A lone tyrosine, the only aromatic residue of the site, sits among the strands and loops that this target presents to a binder. The target is coatomer subunit delta from Oomycota, possibly a single domain of it, and the binder is a helical minibinder of 70 residues.

Target sequence: MSESKLVDDEETHLGALPVVDVTAVDISPNPAALTDELNLEVDFHLSKPVANGVWDIEYLVDSLGQVEATDYARGDNHFQFTAPQIDVTGIEPSQFTNCGLLIASLKGEEEGEIMDLKMVIQVSEQRGELQRIIYSPLE

Starting binder sequence: PSILERMIDGLINLAKRLLKEEGDDFYKDIIKEAREARRLASEENSEEIIEIGRKMAKQIVRQLLKKLNQ

Folding the sequences together gives this model.
Amino acid sequence: MSESKLVDDEETHLGALPVVDVTAVDISPNPAALTDELNLEVDFHLSKPVANGVWDIEYLVDSLGQVEATDYARGDNHFQFTAPQIDVTGIEPSQFTNCGLLIASLKGEEEGEIMDLKMVIQVSEQRGELQRIIYSPLE
Amino acid sequence: PSILERMIDGLINLAKRLLKEEGDDFYKDIIKEAREARRLASEENSEEIIEIGRKMAKQIVRQLLKKLNQ
Repeated sequence: MSESKLVDDEETHLGALPVVDVTAVDISPNPAALTDELNLEVDFHLSKPVANGVWDIEYLVDSLGQVEATDYARGDNHFQFTAPQIDVTGIEPSQFTNCGLLIASLKGEEEGEIMDLKMVIQVSEQRGELQRIIYSPLE
Repeated sequence: PSILERMIDGLINLAKRLLKEEGDDFYKDIIKEAREARRLASEENSEEIIEIGRKMAKQIVRQLLKKLNQ
């Protein structure tokens, strides 16, 4: 009885965390007006399944939203995320002209935090409007 | 400054913040490379030289993204 319990605990140890390999990233529209709809699609490979996996999407200190919890299988997986607009209310305009990070973070019910996909977002002013260009590690 | 020049300035500023937060000398190298790309991207230069600066800036962003996603 005690040995099987210890074995179960050891199997959930940190050495059992899934390895995530992002194989494709698509961002549209890009370039775009800063506040335009943002579509993000990501193909990724998992070394192990992730039950009730959640991708959180964040820009600056603001969460843009989450992909609905999904049971991701071992092997090739895909997620799609849409922010209908990026709301910058209450943020100083000077902060928008800095290059910043767009971060997609995978979390699992059993695993906690698994990995972050970091992208660079550059914002510039053109003709009185703010434009964004987003770069991913695969482009 | 041009749109390209502003984009490179933003990249320099991001690299400076990452250097301060993480202390990794990699970001010093990024800053040096980005300053050279900024010089090439100057509106005073020929279109041929500006394009070299643009390509250099794209490569610098790629290098930065590789570092950030290790």

All structures and effects on binding described here are computed, not measured. At the start, binder helix 1 reaches target Cys99, Gln122, Glu125 and Gln126, while helix 3 lies against target Lys118 to Val120 and the stretch beginning at Tyr135. Each step makes one mutation in the reference, the best design so far.

Step 1. Binder Arg17, in helix 1, hydrogen-bonds to the backbone of target Cys99. Would ordering R17T be expected to give a better binder?

Result: Yes, a better binder is predicted, and R17T joins the reference. Thr17 makes no lasting contact with the target, so the hydrogen bond appears dispensable. The contacts do not explain the gain.

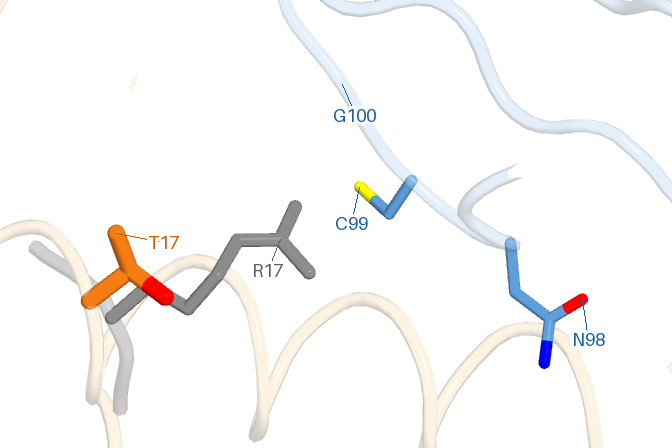
R17T near target Asn98, Cys99 and Gly100, with the old side chain gray, the new one orange and target residues blue. The close-ups each come from a single predicted structure, whose polar contacts are dashed; the description keeps to bonds found in a majority of the models.

Step 2. Binder Leu11, in helix 1, only grazes target Cys99 and Gln122. Claim: L11N is predicted to bind better than the reference. Agree or disagree?

Result: Disagree; it is predicted to bind far worse, and Leu11 stays. The variant cannot be placed reliably on the target. Leucine may support the binder's own hydrophobic packing, which polar asparagine would do poorly.

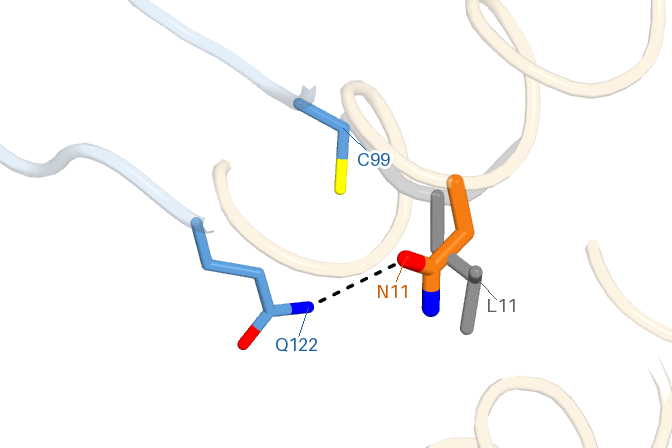
L11N beside target Cys99 and Gln122.

Step 3. Binder Leu14, in helix 1, rests against target Cys99 and Leu101. How would L14Y change the modelled interaction?

Result: It would weaken it greatly in the prediction, so Leu14 stays. No dependable binding arrangement emerges. This nonpolar patch probably suits leucine's size and character better than a bulky ring tipped with a hydroxyl.

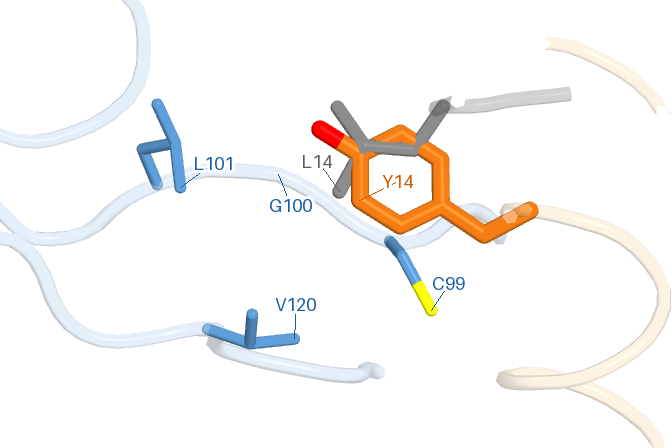
L14Y with target Cys99, Gly100, Leu101 and Val120.

Step 4. Binder Leu68, in helix 3, leans on target Lys118. What happens to predicted affinity with L68V?

Result: Predicted affinity falls sharply, and Leu68 is kept. The binder shifts, and Val68 meets target Met115. Binder Leu14 and Ile60 gain target Val120, and binder Ala57 gains Tyr135, but binder Ile3 loses Gln126 and binder Leu65 loses Met119 and Val120. Leucine's reach to the lysine's hydrocarbon stem may hold the helix in register.

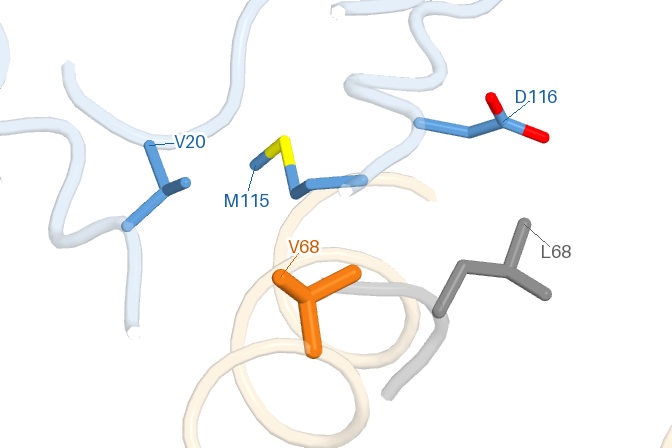
L68V with target Val20, Met115 and Asp116, the reference binder overlaid on the variant's pose.

Step 5. Binder Arg62, in helix 3, brushes target Glu139. Would ordering R62E be expected to improve on the reference?

Result: No, a far worse binder is predicted, and Arg62 remains. The variant's position on the target is uncertain. A likely cause is charge reversal, which turns attraction to the target's glutamate into repulsion even where direct contact is light.

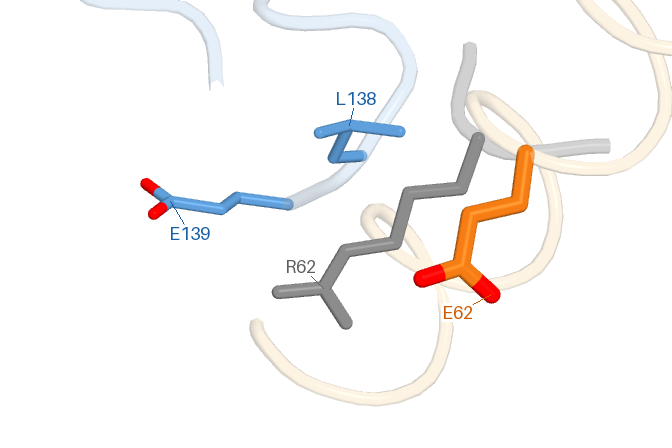
R62E near target Leu138 and Glu139.

Step 6. Binder Gly10, in helix 1, lies just within reach of target Asn98 and Cys99. Claim: G10A makes a better predicted binder. Agree or disagree?

Result: Disagree; computed binding is much worse, so Gly10 stays. Ala10 does press against both target residues, and alanine usually stabilizes helices, but its methyl group may crowd a spot where the helix needs to approach closely.

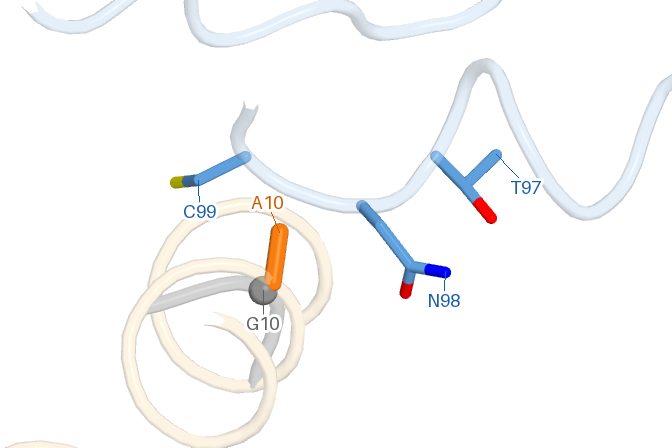
G10A beside target Thr97, Asn98 and Cys99.

Step 7. Binder Leu14 covers target Cys99 and Leu101. How would L14D alter the modelled interaction?

Result: It is predicted to weaken it severely, and the reference is unchanged. The model finds no convincing placement. Burying a carboxylate against nonpolar side chains is probably costly, and aspartate is also a poor helix former.

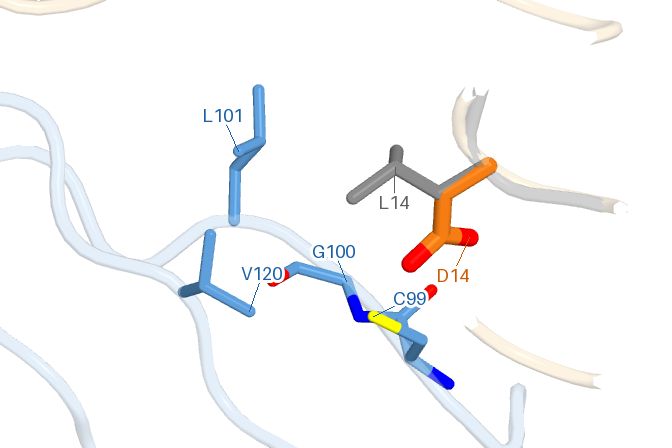
L14D overlaid on the reference pose, with target Cys99, Gly100, Leu101 and Val120.

Step 8. L14N puts a neutral amide where binder Leu14 meets target Cys99 and Leu101. How does predicted affinity respond?

Result: Predicted affinity drops steeply, and Leu14 is retained. Again the complex is poorly defined, so charge alone cannot explain the losses here. Tyrosine, aspartate and asparagine together suggest that the patch favors an aliphatic side chain.

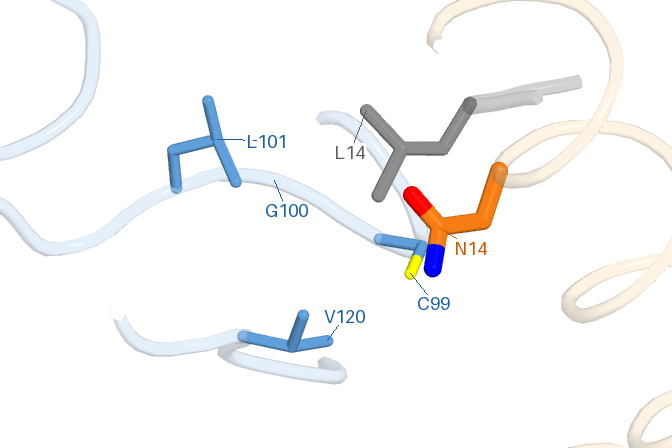
L14N overlaid on the reference pose, with target Cys99, Gly100, Leu101 and Val120.

Step 9. Binder Asn69, in helix 3, hydrogen-bonds to the backbone of target Lys118 and nestles against that residue and Pro137. Would ordering N69A give a better predicted binder?

Result: No, a much worse one is expected, so Asn69 stays. No trustworthy pose is found. Alanine has no amide to bond with the target's backbone, a link that plausibly pins down the end of the helix.

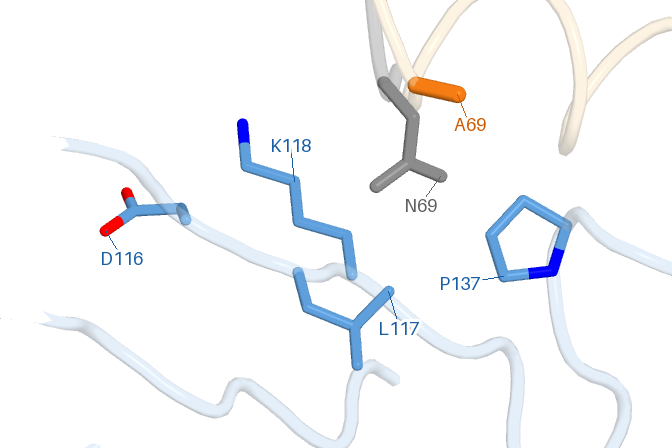
N69A with target Asp116, Leu117, Lys118 and Pro137.

Step 10. Binder Leu65, in helix 3, sits among target Met119, Val120, Tyr135, Ser136 and Pro137. Claim: L65I beats the reference in predicted binding. Agree or disagree?

Result: Disagree; predicted binding is far poorer, and Leu65 remains. The variant does not dock with any certainty. Isoleucine matches leucine in size but branches nearer the backbone, so this pocket seems to select for shape as well as hydrophobicity.

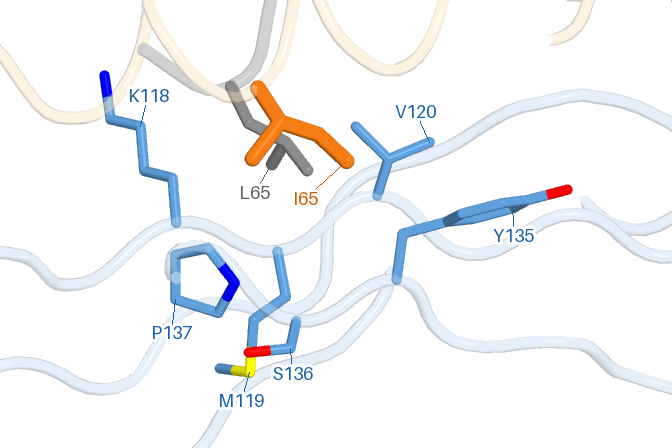
L65I among target Lys118, Met119, Val120, Tyr135, Ser136 and Pro137.

Step 11. Binder Arg6, in helix 1, hydrogen-bonds to the backbone of target Glu125. How would R6S change the modelled interaction?

Result: It likely wouldn't change it, and the reference keeps Arg6. Ser6 has no persistent target contact, which suggests that arginine's hydrogen bond brings little net benefit.

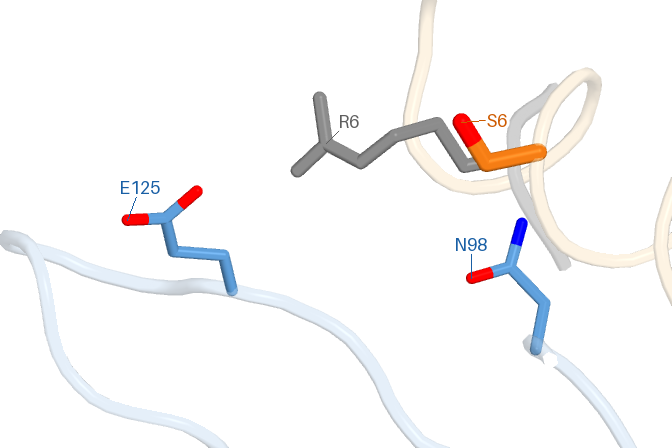
R6S with target Asn98 and Glu125.

Step 12. L68G removes the binder side chain that lies against target Lys118. What does this do to predicted affinity?

Result: Predicted affinity falls a long way, so Leu68 stays. The binder moves, and Gly68 forms a backbone-to-backbone hydrogen bond with target Asp116. Binder Leu14 picks up target Val120, and binder Arg54 and Ala57 reach Tyr135, but binder Leu65 leaves Met119, Val120 and Tyr135. As with valine, shortening this side chain appears to unseat Leu65.

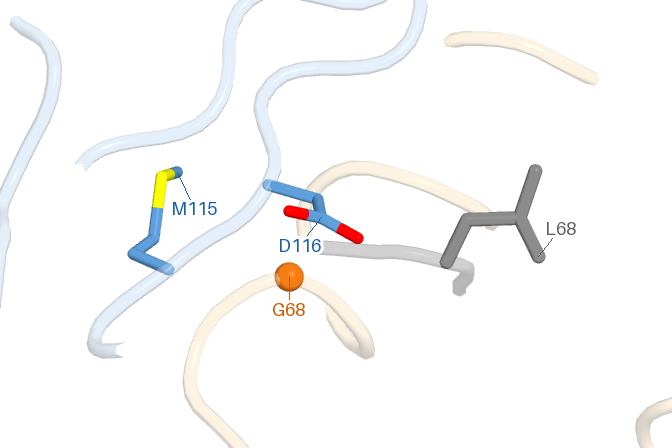
L68G with target Met115 and Asp116, the reference binder overlaid on the variant's pose.

Step 13. Binder Leu11 makes light contact with target Cys99 and Gln122. Would ordering L11I be expected to yield a better binder?

Result: No, a roughly equivalent binder is predicted, and Leu11 is kept. Ile11 skims the same two residues. Set beside asparagine, this suggests that hydrophobic character matters more here than exact shape.

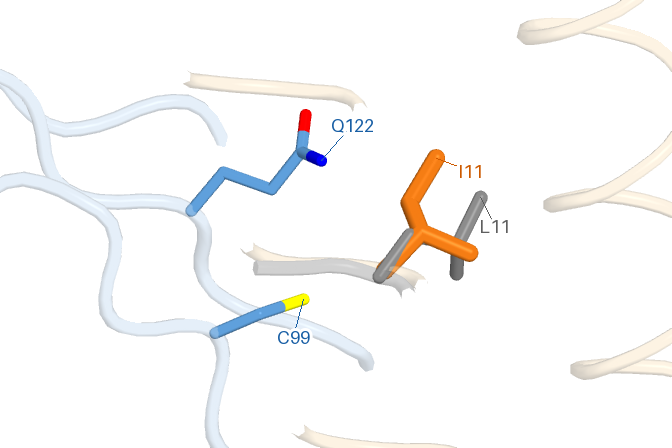
L11I beside target Cys99 and Gln122.

Step 14. Binder Ala57, in helix 3, has no consistent contact with the target. Claim: A57I is a better predicted binder than the reference. Agree or disagree?

Result: Agree, it is predicted to bind better, and A57I is carried forward with R17T. Ile57 lightly touches target Gln122 and Tyr135, and binder Val61 now meets target Val120. The larger nonpolar side chain may fill spare room and help seat the helix.

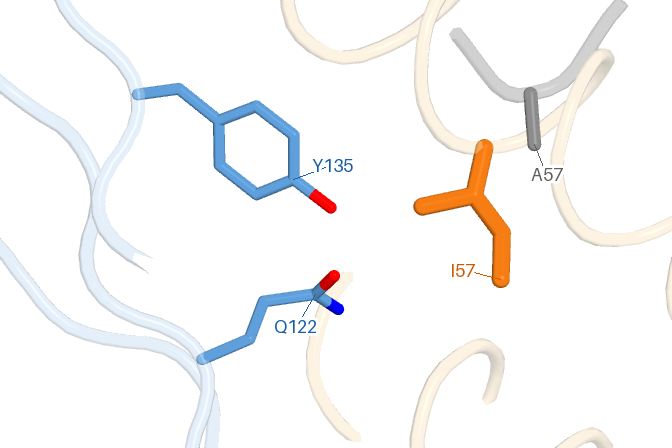
A57I near target Gln122 and Tyr135.

Step 15. Binder Arg6 still hydrogen-bonds to the backbone of target Glu125. How would R6Q affect the modelled interaction?

Result: It is predicted to strengthen it, and R6Q enters the reference. Gln6 keeps the hydrogen bond and adds packing against target Ser124. Glutamine may fit a gap that serine cannot span and that the longer arginine fills less neatly.

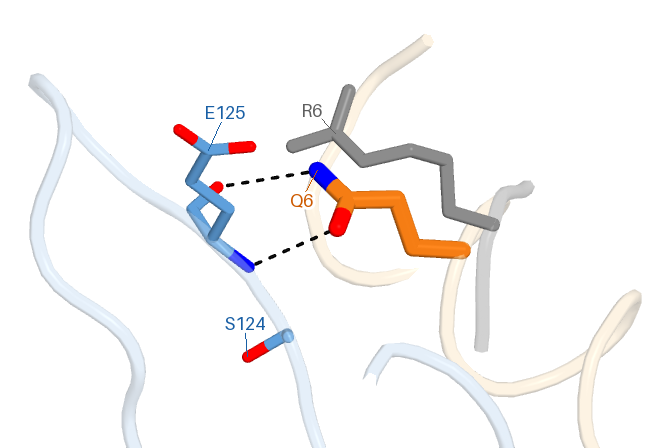
R6Q beside target Ser124 and Glu125.

Step 16. Binder Met7, in helix 1, lies against target Gln122 and shares a backbone hydrogen bond with it. How does predicted affinity change with M7K?

Result: Predicted affinity falls, and Met7 stays. Lys7 preserves both interactions, but binder Leu11 loses its packing against target Cys99. A charge in this probably sheltered position may disturb the neighboring nonpolar contacts.

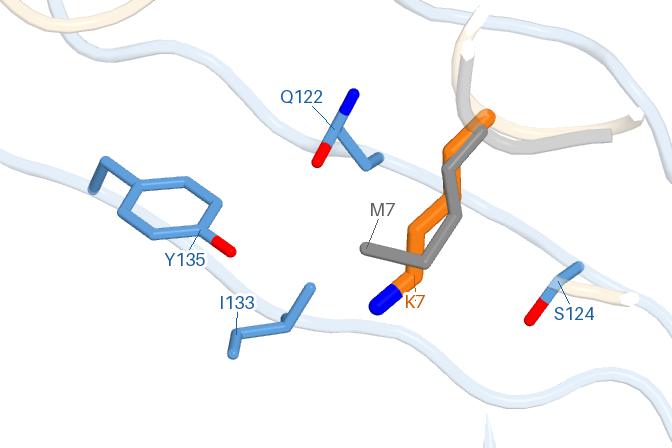
M7K with target Gln122, Ser124, Ile133 and Tyr135.

The best design overall combines R6Q, R17T and A57I. It is predicted to bind far better than the starting design, and its interface is modelled with confidence.

Final binder sequence: PSILEQMIDGLINLAKTLLKEEGDDFYKDIIKEAREARRLASEENSEEIIEIGRKMIKQIVRQLLKKLNQ

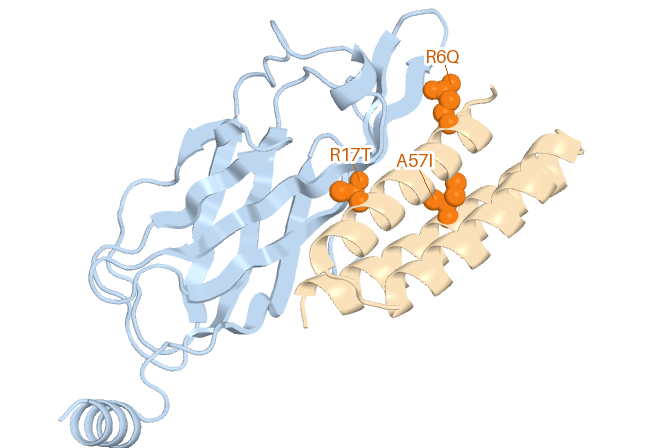
The whole final complex, with the target pale blue, the binder pale orange and the side chains changed by R6Q, R17T and A57I as orange spheres.

On binder helix 3, the predictions favor leucine at 65 in the pocket beside target Val120 and Tyr135, leucine at 68 against target Lys118, and asparagine at 69 bonded to that lysine's backbone. Binder Val61 and Ile57 extend the nonpolar face, and Arg62 suits the nearby target Glu139.

On binder helix 1, they favor glutamine at 6 for target Ser124 and Glu125, methionine at 7, tiny glycine at 10, leucine or isoleucine at 11, leucine at 14 over target Cys99 and Leu101, and threonine over arginine at 17. They argue against polar or charged replacements at 7, 11 and 14, added bulk at 10, negative charge at 62, branching near the backbone at 65, shorter side chains at 68 and loss of the amide at 69.